The starting design is an 87-residue minibinder modelled against bacterial flavodoxin, a small electron-transfer protein. It sets several strands and a loop against a surface made largely of the target's own loops. Nothing here has been assayed: the structures and all effects on binding are computed predictions.

Target sequence: MTGIFFGSTTGTTESVANQIAQELGISSTDIHNVSETPVEATDKYDCLLLGSSTWGCGELQDDWYDFIKSLKSQNLNGKKVGIFGCGDSESYPDTFCDAVGLIYDELSENGCNFIGSFEPKDYTVTDSLICKNGKFVGLAIDDCNESSQKVSERIHEWCNLIKKEIE

Starting binder sequence: MKEIVKGEMYIIVNGRTRKLILYLEKYGENEKGPLYEVKVATNNKRPKRALEFVVENGKPKLLFKDQDVKKELAKEIIKLFKEIGAF

Co-folded model of the target and the binder:
Amino acid sequence: MTGIFFGSTTGTTESVANQIAQELGISSTDIHNVSETPVEATDKYDCLLLGSSTWGCGELQDDWYDFIKSLKSQNLNGKKVGIFGCGDSESYPDTFCDAVGLIYDELSENGCNFIGSFEPKDYTVTDSLICKNGKFVGLAIDDCNESSQKVSERIHEWCNLIKKEIE
Amino acid sequence: MKEIVKGEMYIIVNGRTRKLILYLEKYGENEKGPLYEVKVATNNKRPKRALEFVVENGKPKLLFKDQDVKKELAKEIIKLFKEIGAF
Repeated sequence: MTGIFFGSTTGTTESVANQIAQELGISSTDIHNVSETPVEATDKYDCLLLGSSTWGCGELQDDWYDFIKSLKSQNLNGKKVGIFGCGDSESYPDTFCDAVGLIYDELSENGCNFIGSFEPKDYTVTDSLICKNGKFVGLAIDDCNESSQKVSERIHEWCNLIKKEIE
Repeated sequence: MKEIVKGEMYIIVNGRTRKLILYLEKYGENEKGPLYEVKVATNNKRPKRALEFVVENGKPKLLFKDQDVKKELAKEIIKLFKEIGAF
């Protein structure tokens, strides 16, 4: 069973979460806003998809700070974890989607199996925290600078990638 | 105008209505006019800087927006505060 957990202030990350759910056939009851969801809700899922936009100088969306601390105290052994996020590569090239990399780093010792890593080939920014060893460690969405068609293509391609990894 | 002005606006996310809580504050002045900062909050968190603008000859001009704030949303926020007379 797959659950989506997102933190969203201006709605972009929530919109991406709903598009991922549509692509993967995830019920609306399995899409959770971290601002109103106890961390124990993660217990029933064997796959977690975690979403945060990037704020300020490369910071998590604000609701994630308490949730990620609590999540680190949970047993994540054997769980698959995919990460997605939103940023602005033109105005913030140095911190583009840093939140994705931050969540990855915070959970790196919790025994989970990260999924959804890929080699970025058509991105103009590849040197922020989302990029590790030549790969993005999660989905990066730039709804500020890319067309809705391109955004949808990126979501679709990522969902196809993680479908294989969930199986 | 006022030191801190509270605003509320509604956005639609995937067919659902969400509320943004907004705080406008004049934080300075430059050669073009007064400088304003808008912070956005959810109910449970401290407000975070979303955008900044200057009012030049009565017309707002966007200076900055946060990484998570689209230009279109920034324009709607500024329009909200203008309509309620905050600047």

The binder loop carrying Asp66, Gln67 and Asp68 lies among target Thr10, Ser53, Trp55 and Tyr92. Around it, binder Arg18, Lys48, Lys65 and Lys70 form salt bridges with target Glu14, Glu59, Asp88 and Asp143, respectively. Each candidate carries substitutions in the binder and is compared with its parent, the best design so far, called the incumbent.

## Candidate 1

Together, p.Ile11His, p.Lys45Arg and p.Asp66Asn are expected to weaken the complex greatly. In the incumbent, Ile11 rests on target Thr10, Lys45 lies against target Asp63, and Asp66 touches target Trp55 while hydrogen-bonding to the Gly56 backbone. The candidate cannot be placed reliably, so its contacts are unknown and no single substitution can be blamed.

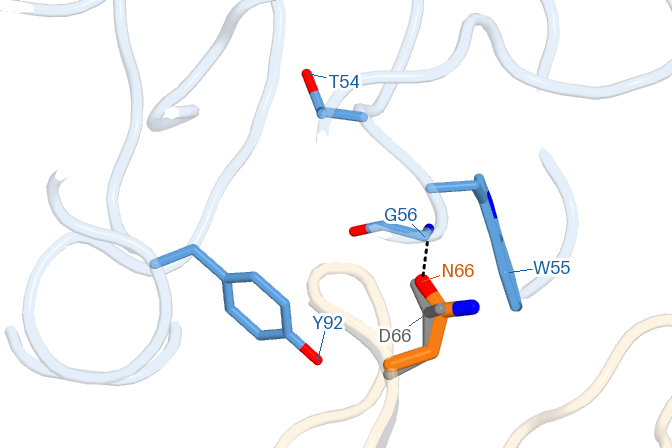
The p.Asp66Asn site, with the old side chain in gray, the new in orange, and target Thr54, Trp55, Gly56 and Tyr92 in blue. In every panel, a dashed line is a polar contact in that particular model; some don't hold up in repeat predictions, and the text doesn't count them.

## Candidate 2

With p.Arg18Gln and p.Leu20Gln introduced, predicted affinity falls sharply. Neutral Gln18 only grazes target Glu14, where arginine made a salt bridge. Gln20 gains a hydrogen bond to the target Thr9 backbone, and binder Lys48 gains a salt bridge to target Asp62, but these apparently do not compensate.

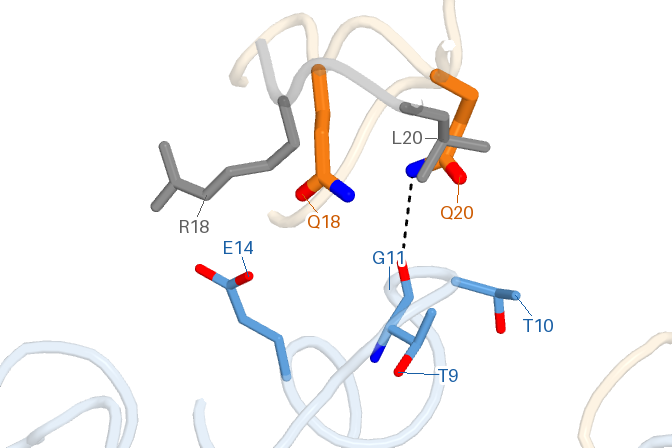
Substitutions p.Arg18Gln and p.Leu20Gln beside target Thr9, Thr10, Gly11 and Glu14.

## Candidate 3

The likely effect of p.Asp66Asn with p.Asp68Ser is much weaker modelled binding. Asp68 hydrogen-bonds to target Thr10, Ser53 and Trp55, a network that a shorter, neutral serine may not sustain. No dependable arrangement emerges to confirm this, and Asp66 changes too.

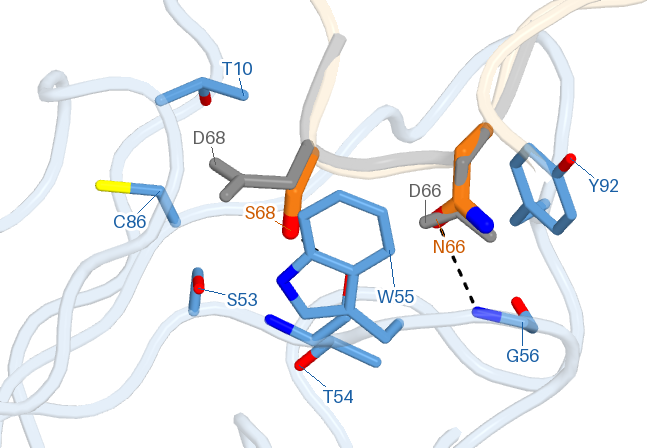
Substitutions p.Asp68Ser and p.Asp66Asn near target Thr10, Ser53, Trp55 and Gly56.

## Candidate 4

Put simply, p.Arg18His, p.Lys48Tyr and p.Gln67Asn are predicted to make the binder stick far less tightly. They remove the positive partners of target Glu14 and Glu59 and shorten Gln67, which reaches the target backbone at Asp88 and Cys97. Any of these could matter, and the new placement is uncertain.

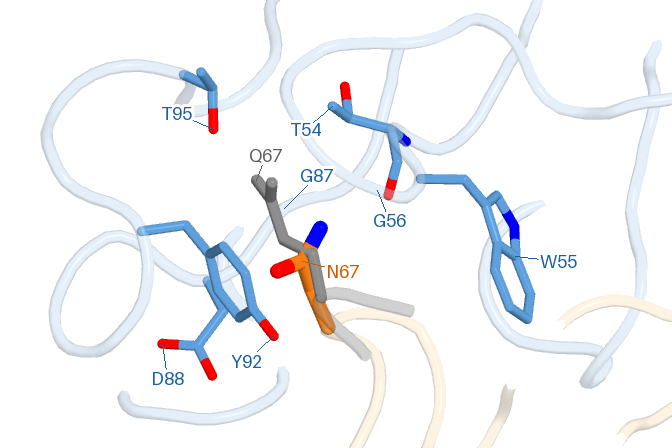
Substitution p.Gln67Asn, overlaid on the incumbent's pose, among target Thr54, Asp88, Tyr92 and Thr95.

## Candidate 5

The pair p.Val40Leu and p.Asp68Arg deserves a look because it severely impairs predicted binding. Val40 touches target Trp55, and Asp68 hydrogen-bonds to the same residue. A long, positive arginine plausibly fits the aspartate's polar site badly, although the leucine may contribute and the complex is left unresolved.

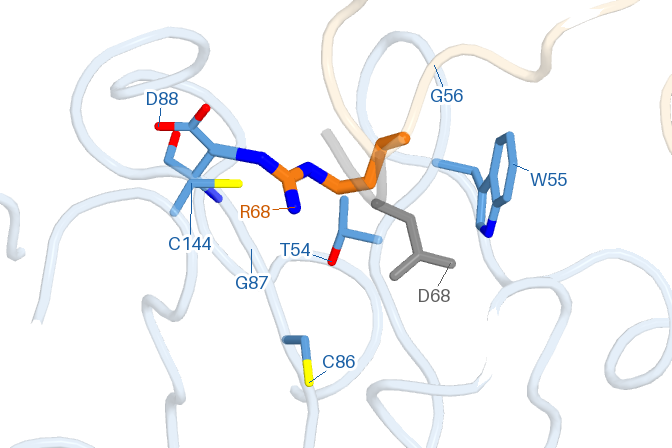
Substitution p.Asp68Arg near target Thr54, Trp55, Cys86 and Asp88.

## Candidate 6

Note that p.Val13Glu with p.Ala50Thr is expected to weaken the complex greatly. Val13 sits against target Gly11, Glu14 and Ser15, whereas Ala50 only brushes target Trp55. A carboxylate beside Glu14 may be repelled, though there is no trustworthy geometry to check.

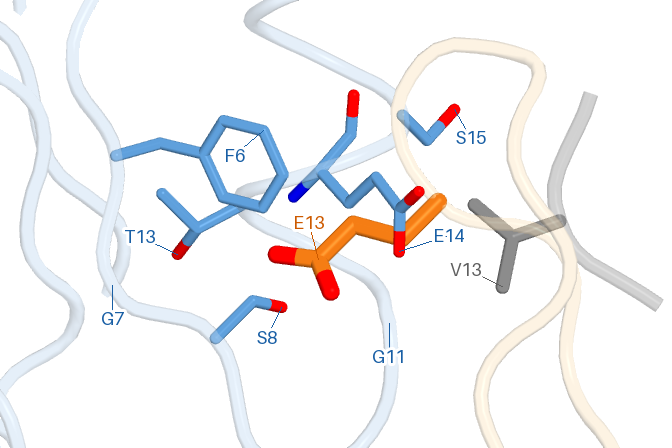
Substitution p.Val13Glu, overlaid on the incumbent's pose, beside target Gly11, Glu14 and Ser15.

## Candidate 7

With p.Lys45Arg, p.Asp68Phe and p.Lys70Glu, computed affinity drops steeply, and the binder finds no definite position. Phenylalanine cannot reproduce the side-chain hydrogen bonds of Asp68, and Glu70 reverses the charge that paired with target Asp143. Either could contribute to the loss.

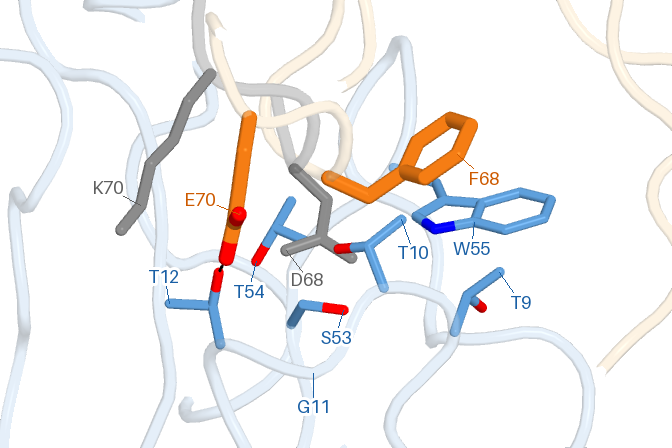
Substitutions p.Asp68Phe and p.Lys70Glu with target Thr10, Ser53 and Trp55.

## Candidate 8

The expected effect of p.Lys45Ile and p.Asp66Ser is much weaker binding. Ile45 removes a positive charge beside target Asp63, and Ser66 may be too short to reach the target Gly56 backbone. Both explanations rest on the old contacts, since the new ones cannot be assigned.

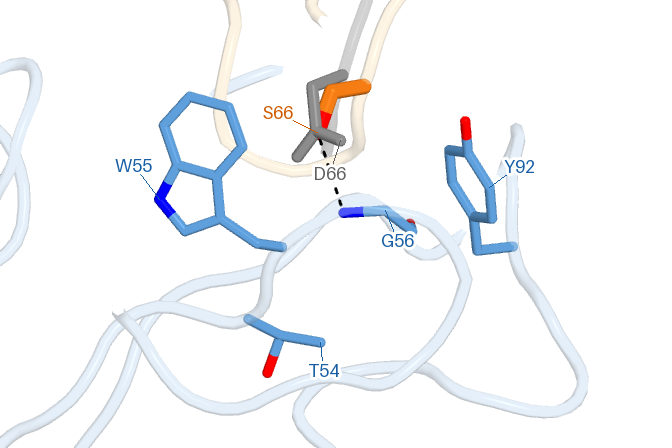
Substitution p.Asp66Ser beside target Thr54, Trp55, Gly56 and Tyr92.

## Candidate 9

In short, p.Lys65Glu and p.Asp66Lys make the modelled binder hold far less tightly. Swapping these neighbouring charges preserves net charge, but puts an acid where Lys65 paired with target Asp88. The location of each charge probably matters, although the resulting pose is unreliable. The starting design remains the incumbent.

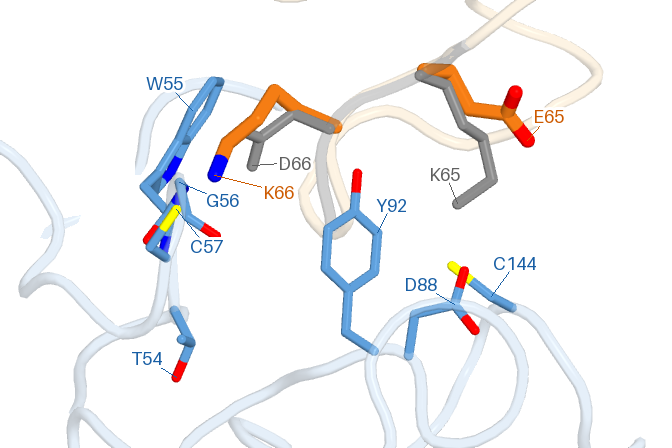
Substitutions p.Asp66Lys and p.Lys65Glu, overlaid on the incumbent's pose, near target Trp55, Gly56, Asp88 and Tyr92.

## Candidate 10

The substitution p.Val69Leu deserves a look because it improves predicted binding. Valine only skims target Thr10, Trp55 and Cys144, whereas the longer leucine settles against Thr10, whose methyl group offers a nonpolar surface. The binder also shifts: its Lys48 leaves target Trp55 and Glu59 for Thr9, Asp62 and Asp63. The gain belongs to this one loop substitution, but may arise from local packing or from the shift. This candidate becomes the incumbent.

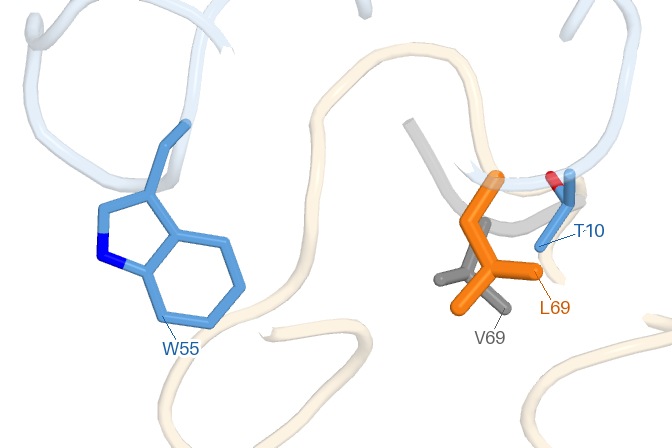
Substitution p.Val69Leu with target Thr10 and Trp55.

## Candidate 11

Together, p.Arg16Glu and p.Phe64Lys are expected to strengthen the complex. Position 16 makes no lasting target contact in either form. Phe64 lay against target Trp55 and Cys57, and Lys64 lies against Trp55 and Gly56, presumably through its hydrocarbon stem. These similar contacts do not explain the gain. Both substitutions are carried forward.

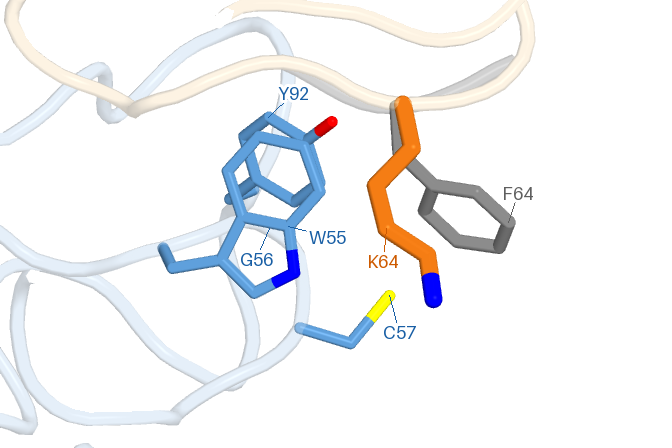
Substitution p.Phe64Lys beside target Trp55, Gly56, Cys57 and Tyr92.

## Candidate 12

With p.Lys64Asp, p.Asp66Tyr and p.Gln67Tyr introduced, predicted affinity falls sharply. In the incumbent, Asp66 now hydrogen-bonds to target Thr9 and Ser53, and Gln67 to target Thr95 and the backbone at Gly56, Asp88 and Thr95. The tyrosines lose these bonds, and binder Lys65 loses its salt bridge to target Asp88. All three new residues form hydrogen bonds of their own, which suggests that fresh contacts are a poor exchange for the loop's existing network.

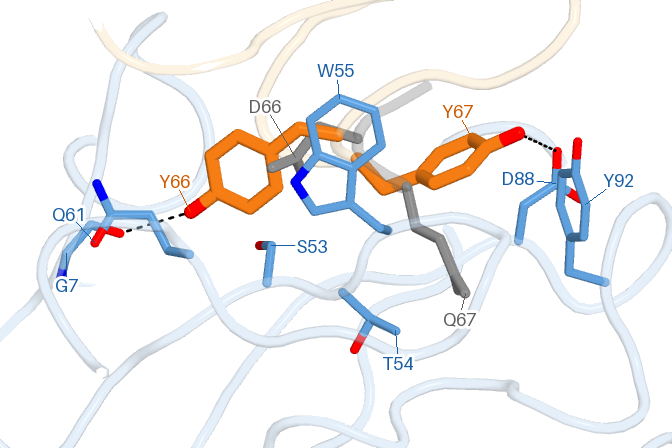
Substitutions p.Gln67Tyr and p.Asp66Tyr among target Gly7, Ser53, Trp55, Asp88 and Tyr92.

## Candidate 13

The likely effect of p.Lys48Leu is much weaker computed binding. Lys48 lies against target Thr9, Asp62 and Asp63 and forms a salt bridge with Asp63. With leucine there, no convincing pose remains. Because this substitution stands alone, it is good evidence that the acidic patch favors a positive side chain over a purely nonpolar one.

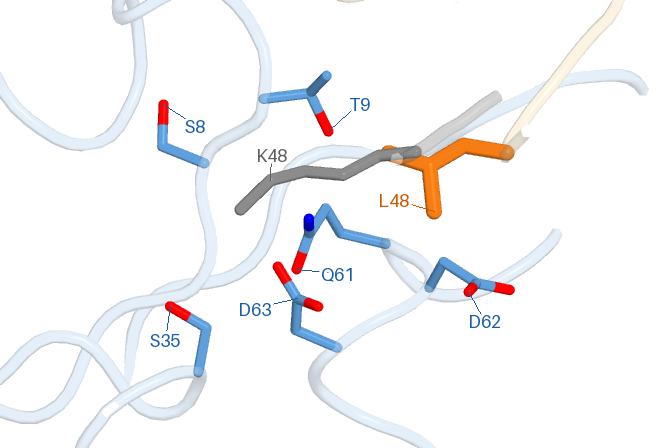
Substitution p.Lys48Leu near target Thr9, Asp62 and Asp63.

## Candidate 14

Put simply, p.Lys39Arg, p.Thr42Glu and p.Lys45Ser are predicted to make the binder stick more tightly. None of the replaced residues holds a steady target contact in the incumbent. Arg39 now forms a salt bridge with target Asp62, Glu42 comes near the like charge of target Glu14, and Ser45 stays free. The bridge plausibly outweighs the repulsion, though it is not tested alone. All three substitutions pass into the new incumbent.

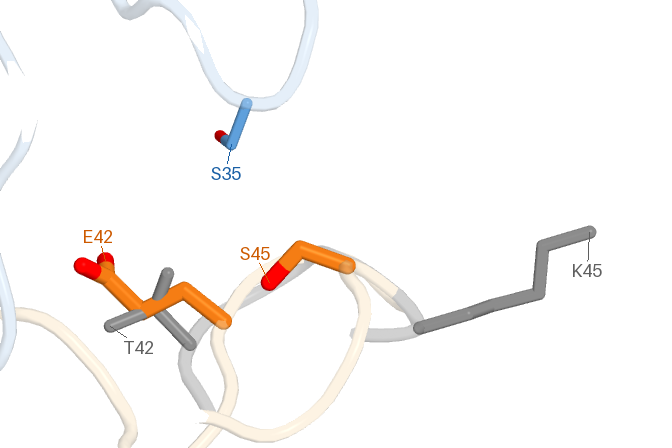
Substitutions p.Lys45Ser and p.Thr42Glu with target Ser35.

## Candidate 15

The pair p.Arg39Gly and p.Leu69Glu merits attention because it impairs predicted binding. Gly39 gives up the salt bridge to target Asp62. Glu69 still touches target Thr10, but brings charge to a contact that leucine served. Either could account for the decline, and the incumbent stays.

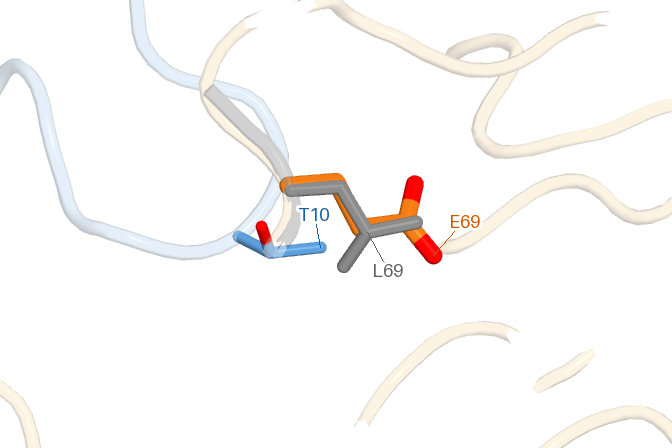
Substitution p.Leu69Glu beside target Thr10.

## Candidate 16

Together, p.Lys65Tyr and p.Leu73Phe are expected to leave the strength of the complex about unchanged. Tyr65 keeps the backbone bond to target Gly56 and trades the Asp88 salt bridge for hydrogen bonds to target Asp88 and Ser91, while resting against Tyr92. Phe73 loses leucine's contact with target Thr10, which binder Leu20 now touches. Gains and losses may cancel, and the incumbent is kept.

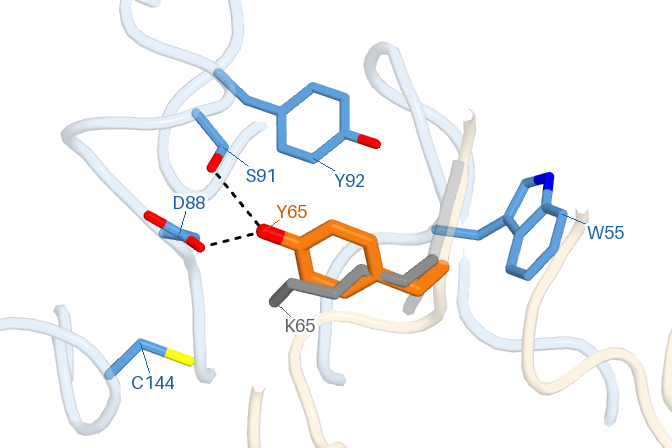
Substitution p.Lys65Tyr among target Trp55, Asp88, Ser91 and Tyr92.

## What the predictions favor

The best design is candidate 14, which carries p.Arg16Glu, p.Lys39Arg, p.Thr42Glu, p.Lys45Ser, p.Phe64Lys and p.Val69Leu. It is predicted to bind far better than the starting design, with a confidently modelled interface.

Final binder sequence: MKEIVKGEMYIIVNGETRKLILYLEKYGENEKGPLYEVRVAENNSRPKRALEFVVENGKPKLLKKDQDLKKELAKEIIKLFKEIGAF

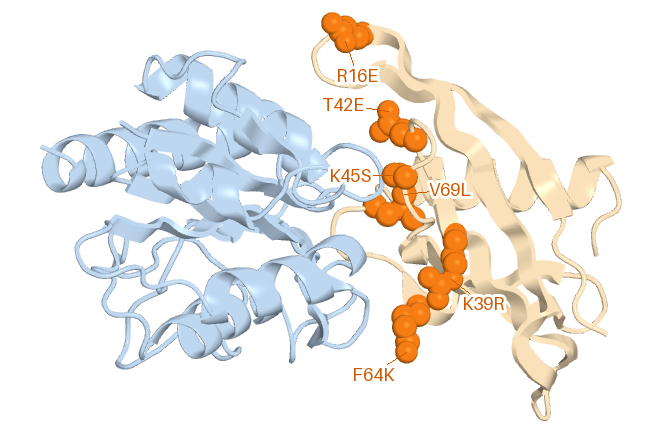
The final complex, with the target in pale blue, the binder in pale orange, and side chains that differ from the start as orange spheres.

The predictions favor a compact polar loop at the centre of the interface. Binder Asp66 hydrogen-bonds to target Thr9 and Ser53, Gln67 to target Thr54, Gly56, Asp88 and Thr95, and Asp68 to target Thr12 and Thr13. Every candidate that alters these positions fares far worse, although each also carries other substitutions. Nearby, aliphatic side chains suit the surface around target Thr10 and Gly11, with Leu69 the clearest case and Ile11, Val13 and Leu73 alongside.

The target's acidic rim appears to favor positive partners: binder Lys48 for target Asp63 above all, then Arg39 for Asp62, Arg18 for Glu14 and Lys70 for Asp143. Binder position 65 seems to accept either lysine or a hydrogen-bonding tyrosine opposite target Asp88. The predictions argue against stripping the other positive charges, putting acids in their place, or crowding positions 66 to 68 with bulky side chains.